The target is a carrier domain-containing protein from a Gammaproteobacteria bacterium.

Target sequence: MNSIDNIKSRLMALCEEYEVFGDASPSLYVSADLIEHGLIDSMTTVYIQEILHEHFSLDIPPELFVLELRTMDALAKYVHTAMPA

Starting binder sequence: SNRRYILFIRFNDGGVALYILNSAEEVAAKLDGVTVADVEAIPIGETREFDKEDYTAFVKAEPR

A model of the two together, with the target as the first chain:
Amino acid sequence: MNSIDNIKSRLMALCEEYEVFGDASPSLYVSADLIEHGLIDSMTTVYIQEILHEHFSLDIPPELFVLELRTMDALAKYVHTAMPA
Amino acid sequence: SNRRYILFIRFNDGGVALYILNSAEEVAAKLDGVTVADVEAIPIGETREFDKEDYTAFVKAEPR
């Protein structure tokens, strides 16, 4: 089942496994605006793109992620909408 | 000003840069041939694309 919640759980697990946000706590980035908390930079953008490509078969424009999909919930919603049927 | 700007640059060679800036002057200073007036014209909540020779810049205006 590919619910938004399941996708978010997968994204959270992958971000933790690959240490996408370094030493930042999952309890912070699970709900935080990633731009406001300084969690988005060129490296995290690349890591997120690689996760989406390898684990979700998606290639998104990096500017879309950075400018519009600034929370884990927003990213999960986008993945849910964009995944092949 | 009650505005800030997210400047995202996608270089043609695959590099990226991200800046969070507090003035149109700071944004214009990062970009080729983009004026303060060009940046100030961006409505809050909207993203403007500036296509240049070696990169594409995306500038989003936000409430501070």

Every structure and binding outcome described here is a computational prediction rather than a measurement.

## Step 1: V16E and K60A

Predicted binding with V16E and K60A worsens sharply. In the parent, here the starting design, the binder's V16 rests against target S42. Its K60 lies along target L67, hydrogen-bonds to that residue's backbone and forms a salt bridge with target E68. The variant cannot be placed reliably on the target. Alanine cannot make lysine's polar bonds, and glutamate brings a charge to a formerly nonpolar side chain, so either could be responsible. The parent stays.

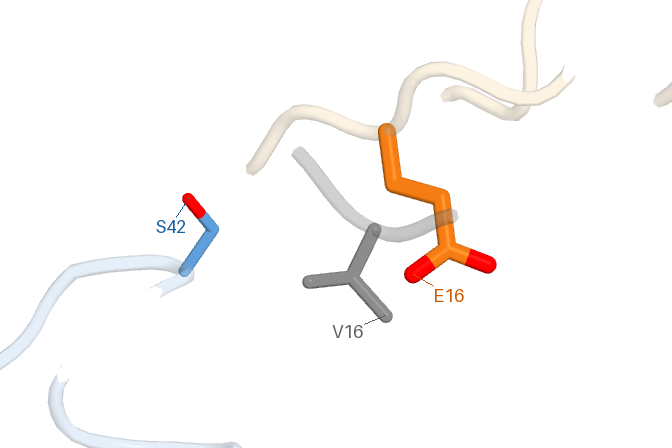
V16E near target S42, with the variant laid onto the parent's pose, the old side chain in gray, the new one in orange and target residues in blue. The close-ups each come from a single predicted structure, whose polar contacts are dashed; the description keeps to bonds found in a majority of the models.

## Step 2: R4E and F8I

Carrying R4E and F8I, the binder is predicted to be severely impaired relative to the parent. On the binder's first strand, R4 forms a salt bridge with target E36, while F8 covers target P62, E63 and V66. No dependable pose emerges for the variant. Glutamate would face E36 with the same charge, a plausible penalty, though the loss of the aromatic ring may also matter. Both substitutions are dropped.

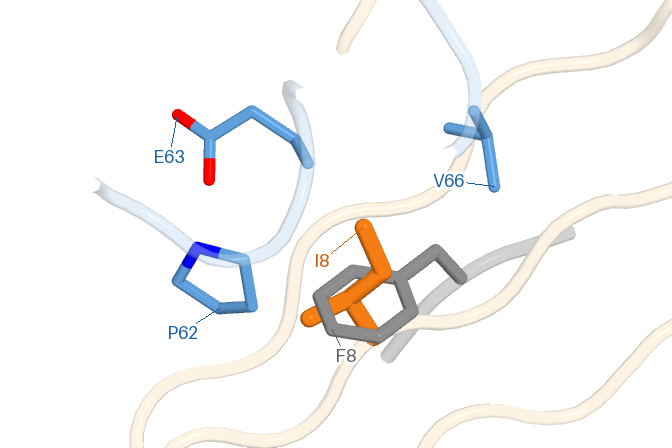
F8I with target P62, E63 and V66.

## Step 3: F8L and V16F

The predicted interface with F8L and V16F is likely better than the parent's. The binder's L8 keeps the phenylalanine's contacts with target P62, E63 and V66. On the second strand, where valine reached only target S42, F16 also reaches T45, V46 and P62. The binder's R10 now lies against target E63 as well as pairing with its charge. The wider nonpolar coverage by F16 is an appealing explanation, although the two substitutions are not separated. This variant becomes the parent.

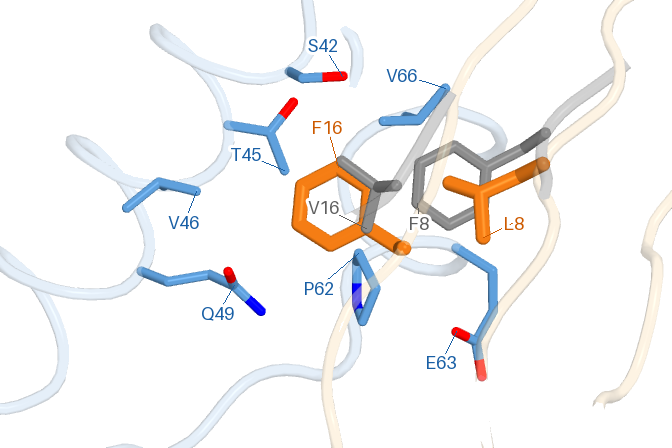
F8L and V16F among target S42, T45, V46, Q49, P62, E63 and V66.

## Step 4: R4L and F58Y

Compared with the parent, R4L with F58Y is predicted to reduce affinity. The binder's L4 gives up the salt bridge to target E36 and finds no lasting partner. On the fourth strand, Y58 touches target E63 and L67 just as phenylalanine did. The binder's E62 is no longer near the similarly charged target E36, but any relief is insufficient. The missing salt bridge seems the likelier cause, and the parent is kept.

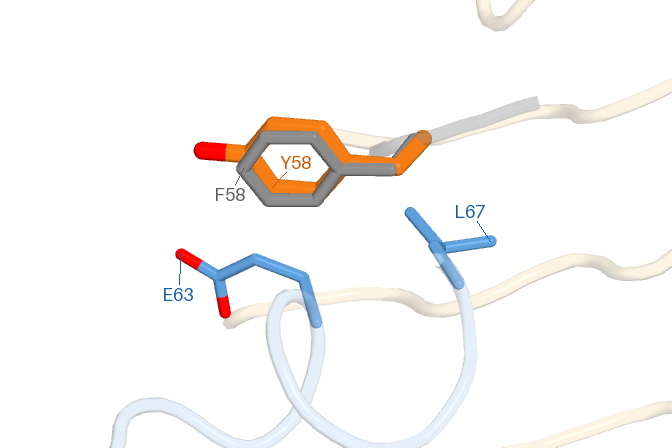
F58Y beside target E63 and L67.

## Step 5: R4G and F58L

Modelled binding after R4G and F58L is much weaker, and the variant's position on the target is uncertain. Glycine removes the side chain that pairs with target E36 and generally destabilizes a strand. Leucine offers less surface than phenylalanine to target E63 and L67. Either change could loosen the interface, and neither is carried forward.

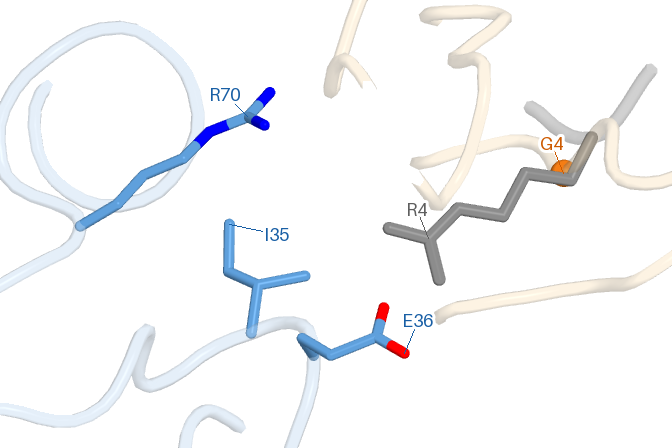
R4G near target I35, E36 and R70.

## Step 6: L8V and A17S

The predicted outcome of L8V and A17S is a gain in binding. Although smaller than leucine, the binder's V8 retains target P62, E63 and V66 and adds L67. Valine branches close to the backbone, which suits a strand and may let it sit snugly against this helical patch. Binder position 17 has no persistent target contact as alanine or serine, so the contacts do not reveal what S17 contributes. Both substitutions enter the parent.

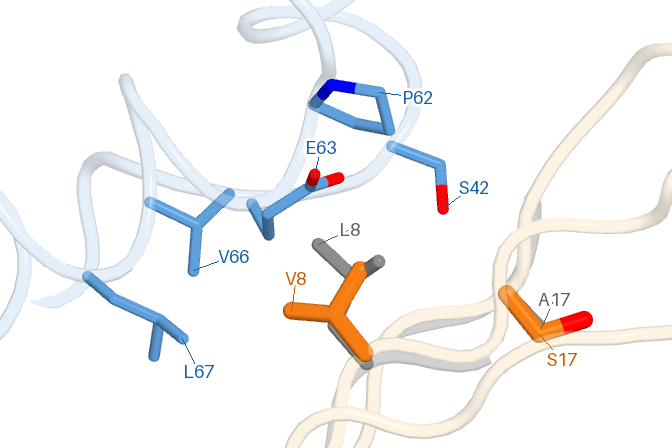
L8V and A17S with target S42, P62, E63, V66 and L67.

## Step 7: V8F and E62L

Predicted binding with V8F and E62L worsens greatly, leaving no trustworthy pose. In the parent, the binder's V8 sits against target P62, E63, V66 and L67, and its E62 forms a salt bridge with target R70, which leucine cannot do. The starting design accommodates phenylalanine at position 8, so the ring is not inherently unsuitable, though it might be crowded now that F16 also touches target P62. The parent stands.

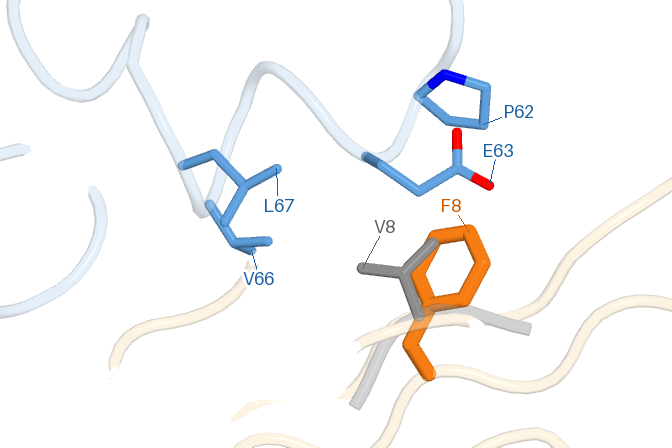
V8F with target P62, E63, V66 and L67.

## Step 8: R10H and E62R

Carrying R10H and E62R, the binder is expected to bind far less well than the parent. The binder's R10 lies against target P62 and E63 and forms a salt bridge with the latter. Histidine is shorter and mostly neutral, while arginine at binder position 62 would confront target R70 with another positive charge. The variant has no well-defined placement, plausibly because both charge pairs are disrupted. Neither substitution is kept.

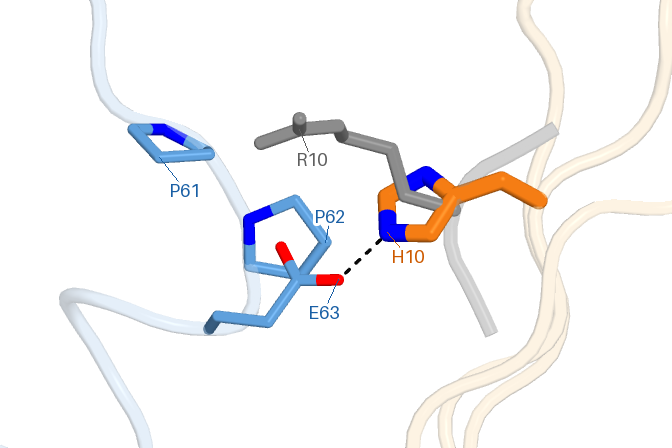
R10H near target P61, P62 and E63.

## Step 9: L18I and F58Y

The modelled interface with L18I and F58Y is likely better than the parent's. The binder's I18 keeps target D41 and V66 but loses leucine's contact with I40. Its Y58 still rests against target E63 and now hydrogen-bonds to it, as a hydroxyl beside a carboxylate readily can. That bond is absent in step 4, where the same tyrosine accompanies R4L, so its value may depend on the surrounding residues. Isoleucine's preference for strands could also help. The pair is carried forward.

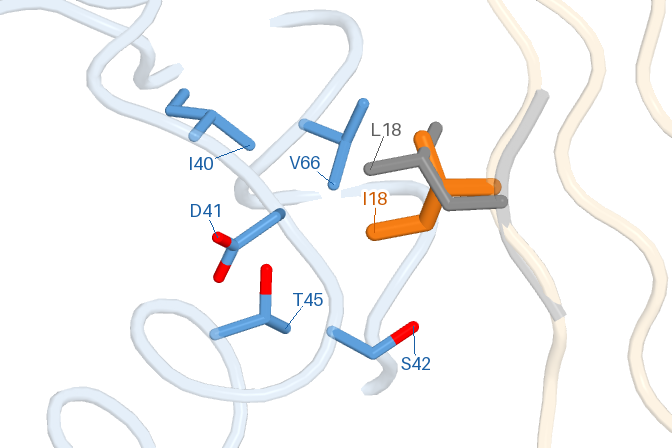
L18I with target I40, D41, S42, T45 and V66.

## Step 10: R4D and F16Y

Compared with the parent, R4D with F16Y is predicted to reduce affinity drastically, and no reliable complex is obtained. Aspartate replaces the binder's salt bridge to target E36 with a potential repulsion. Tyrosine adds a hydroxyl to the ring that covers target S42, T45, V46 and P62, where it might be buried without a partner. Their effects cannot be separated, and the parent is retained.

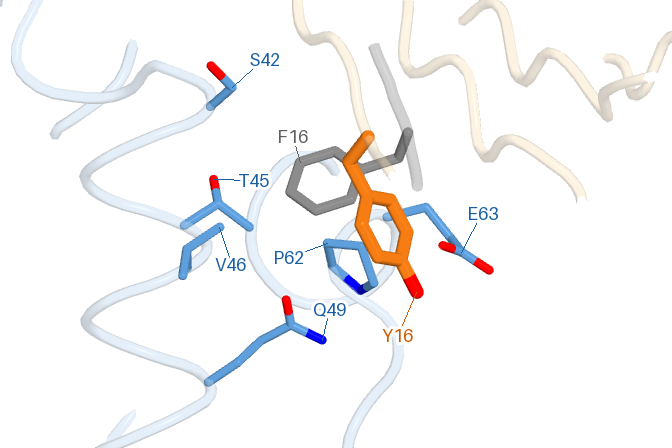
F16Y among target S42, T45, V46, Q49, P62 and E63.

## Step 11: Y58E and E62V

Predicted binding after Y58E and E62V is far weaker. The binder trades a ring that touches and hydrogen-bonds to target E63 for a carboxylate that would be expected to repel it. Valine at binder position 62 also forfeits the salt bridge with target R70. The variant's pose is too uncertain to confirm either explanation, and both substitutions are discarded.

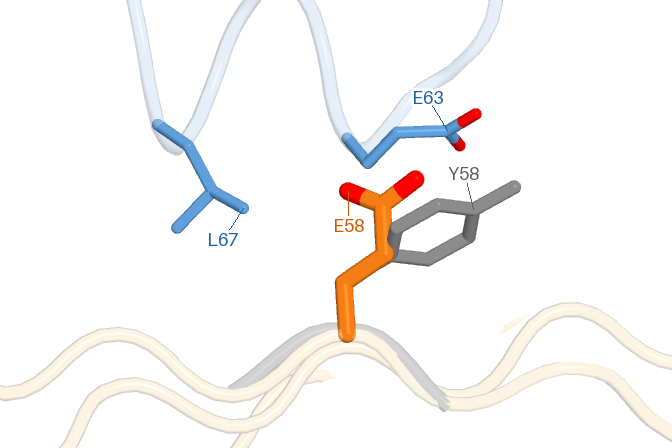
Y58E near target E63 and L67, with the variant laid onto the parent's pose.

## Step 12: F16H and Y58F

The computed outcome of F16H and Y58F is a loss of binding. The binder's H16 keeps target S42, T45 and P62 and gains a backbone hydrogen bond with S42, but no longer reaches V46. Its F58 remains against target E63 without the hydrogen bond, and its I6 loses touch with target I35. The new backbone bond apparently does not make up for the reduced nonpolar contact and the missing hydroxyl. The parent stays.

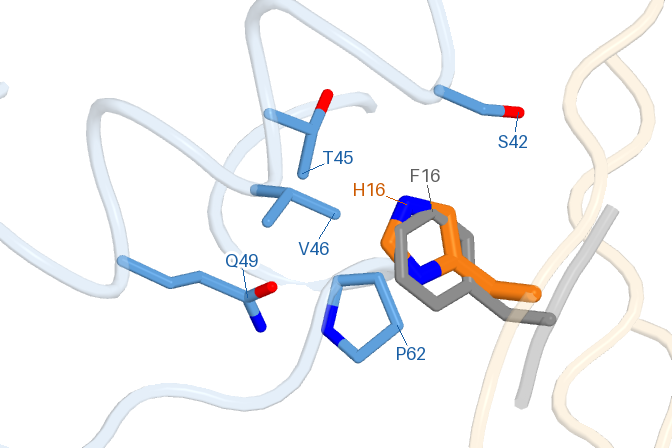
F16H with target S42, T45, V46, Q49 and P62.

## Step 13: F16L and K60A

Predicted binding with F16L and K60A worsens. Like histidine, leucine at binder position 16 contacts target S42, T45 and P62 but falls short of V46. The binder's A60 only grazes target L67 and cannot hydrogen-bond to its backbone. Removing lysine takes a positive charge away from target R70, yet the lost contacts seem to outweigh that benefit. Neither substitution is adopted.

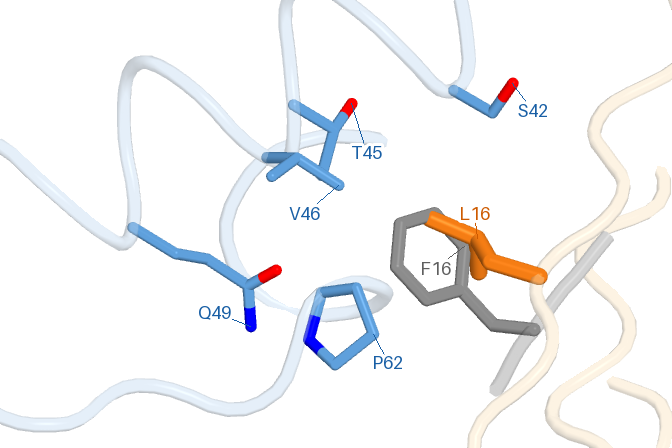
F16L with target S42, T45, V46, Q49 and P62.

## Step 14: V8I and I18V

Carrying V8I and I18V, the binder is predicted to be greatly impaired relative to the parent. Its I8 touches the same target residues as valine. Its V18 keeps target D41 and V66 and adds contact and a backbone hydrogen bond with S42, while F16 extends to target Q49. However, the binder's K60 loses its hydrogen bond to the backbone of target L67. The sheet may have shifted slightly, but these contacts do not explain so large a loss. The parent is kept.

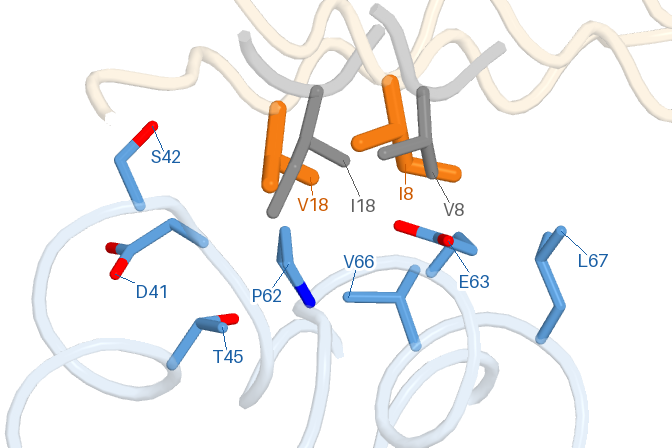
I18V and V8I with target D41, S42, T45, P62, E63, V66 and L67.

## Step 15: R10E and I18M

The predicted interface with R10E and I18M is likely much worse than the parent's. The binder's E10 still touches target P62, but the salt bridge with target E63 gives way to two neighboring negative charges. Its M18 retains target D41 and V66 and regains I40. Since methionine loses no contact, the charge reversal is the more probable cause. Both substitutions are dropped.

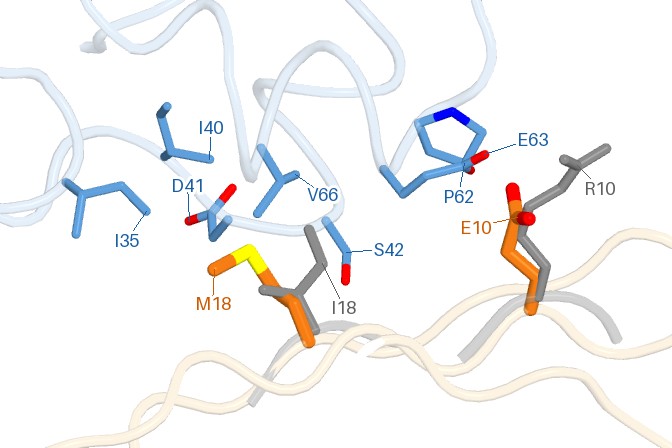
I18M and R10E with target I35, I40, D41, S42, P62, E63 and V66.

## Step 16: V8H and K60L

Compared with the parent, V8H with K60L is predicted to reduce affinity severely, and the variant has no dependable placement. Histidine puts a polar ring where the binder's V8 meets target P62, E63, V66 and L67, a largely nonpolar patch. Leucine at binder position 60 might still touch target L67, but its side chain cannot donate lysine's hydrogen bond. Either could contribute, and the parent remains.

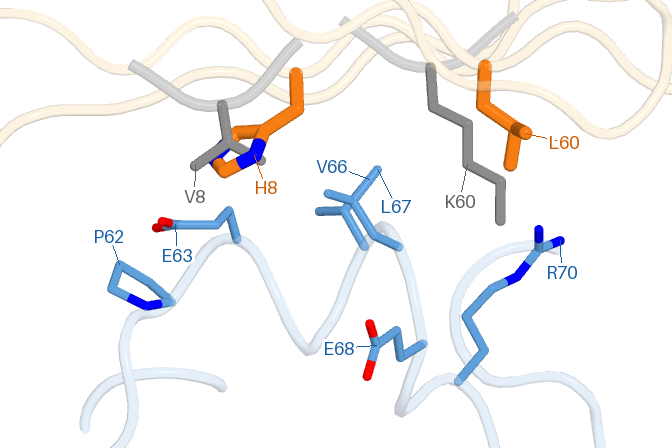
V8H and K60L with target P62, E63, V66, L67, E68 and R70.

## The final design

The best design overall comes from step 9. Relative to the start it carries F8V, V16F, A17S, L18I and F58Y. Its predicted binding is far better, and its interface is modelled with confidence.

Final binder sequence: SNRRYILVIRFNDGGFSIYILNSAEEVAAKLDGVTVADVEAIPIGETREFDKEDYTAYVKAEPR

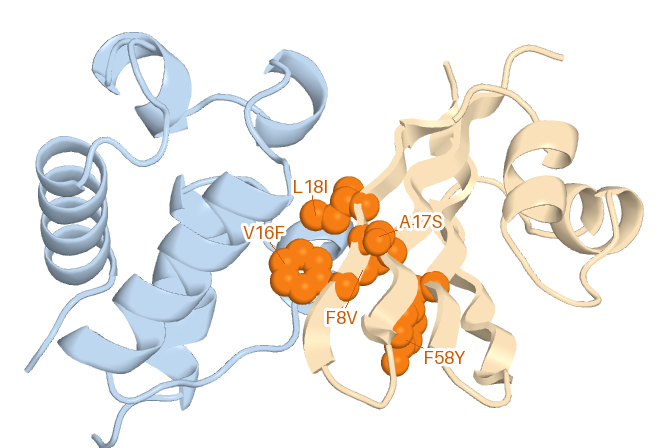
The whole final complex, with the target in pale blue, the binder in pale orange and side chains that differ from the start as orange spheres.

## What this target wants

The predictions favor a nonpolar sheet face surrounded by matched polar groups, though every substitution is tested in a pair, so individual preferences are inferred. At the center, they favor a compact valine at binder position 8 against target P62, E63, V66 and L67, and phenylalanine at 16, which spans target S42, T45, V46 and P62. The binder's I18 meets target D41 and V66, its I6 meets I35 and L67, and its I20 meets I35, although positions 6 and 20 are never varied.

Around that center, the favored binder pairs R4 with target E36, R10 with target E63, and E62 with target R70. Its Y58 hydrogen-bonds to target E63, and its K60 to the backbone of target L67.

The predictions argue against acidic residues at binder positions 4, 10 and 58, against removing the salt bridges or K60, and against polar residues at 8 or smaller or more polar ones at 16. Even conservative exchanges at 8 and 18 can be costly together, and touching more target residues does not by itself mean stronger predicted binding.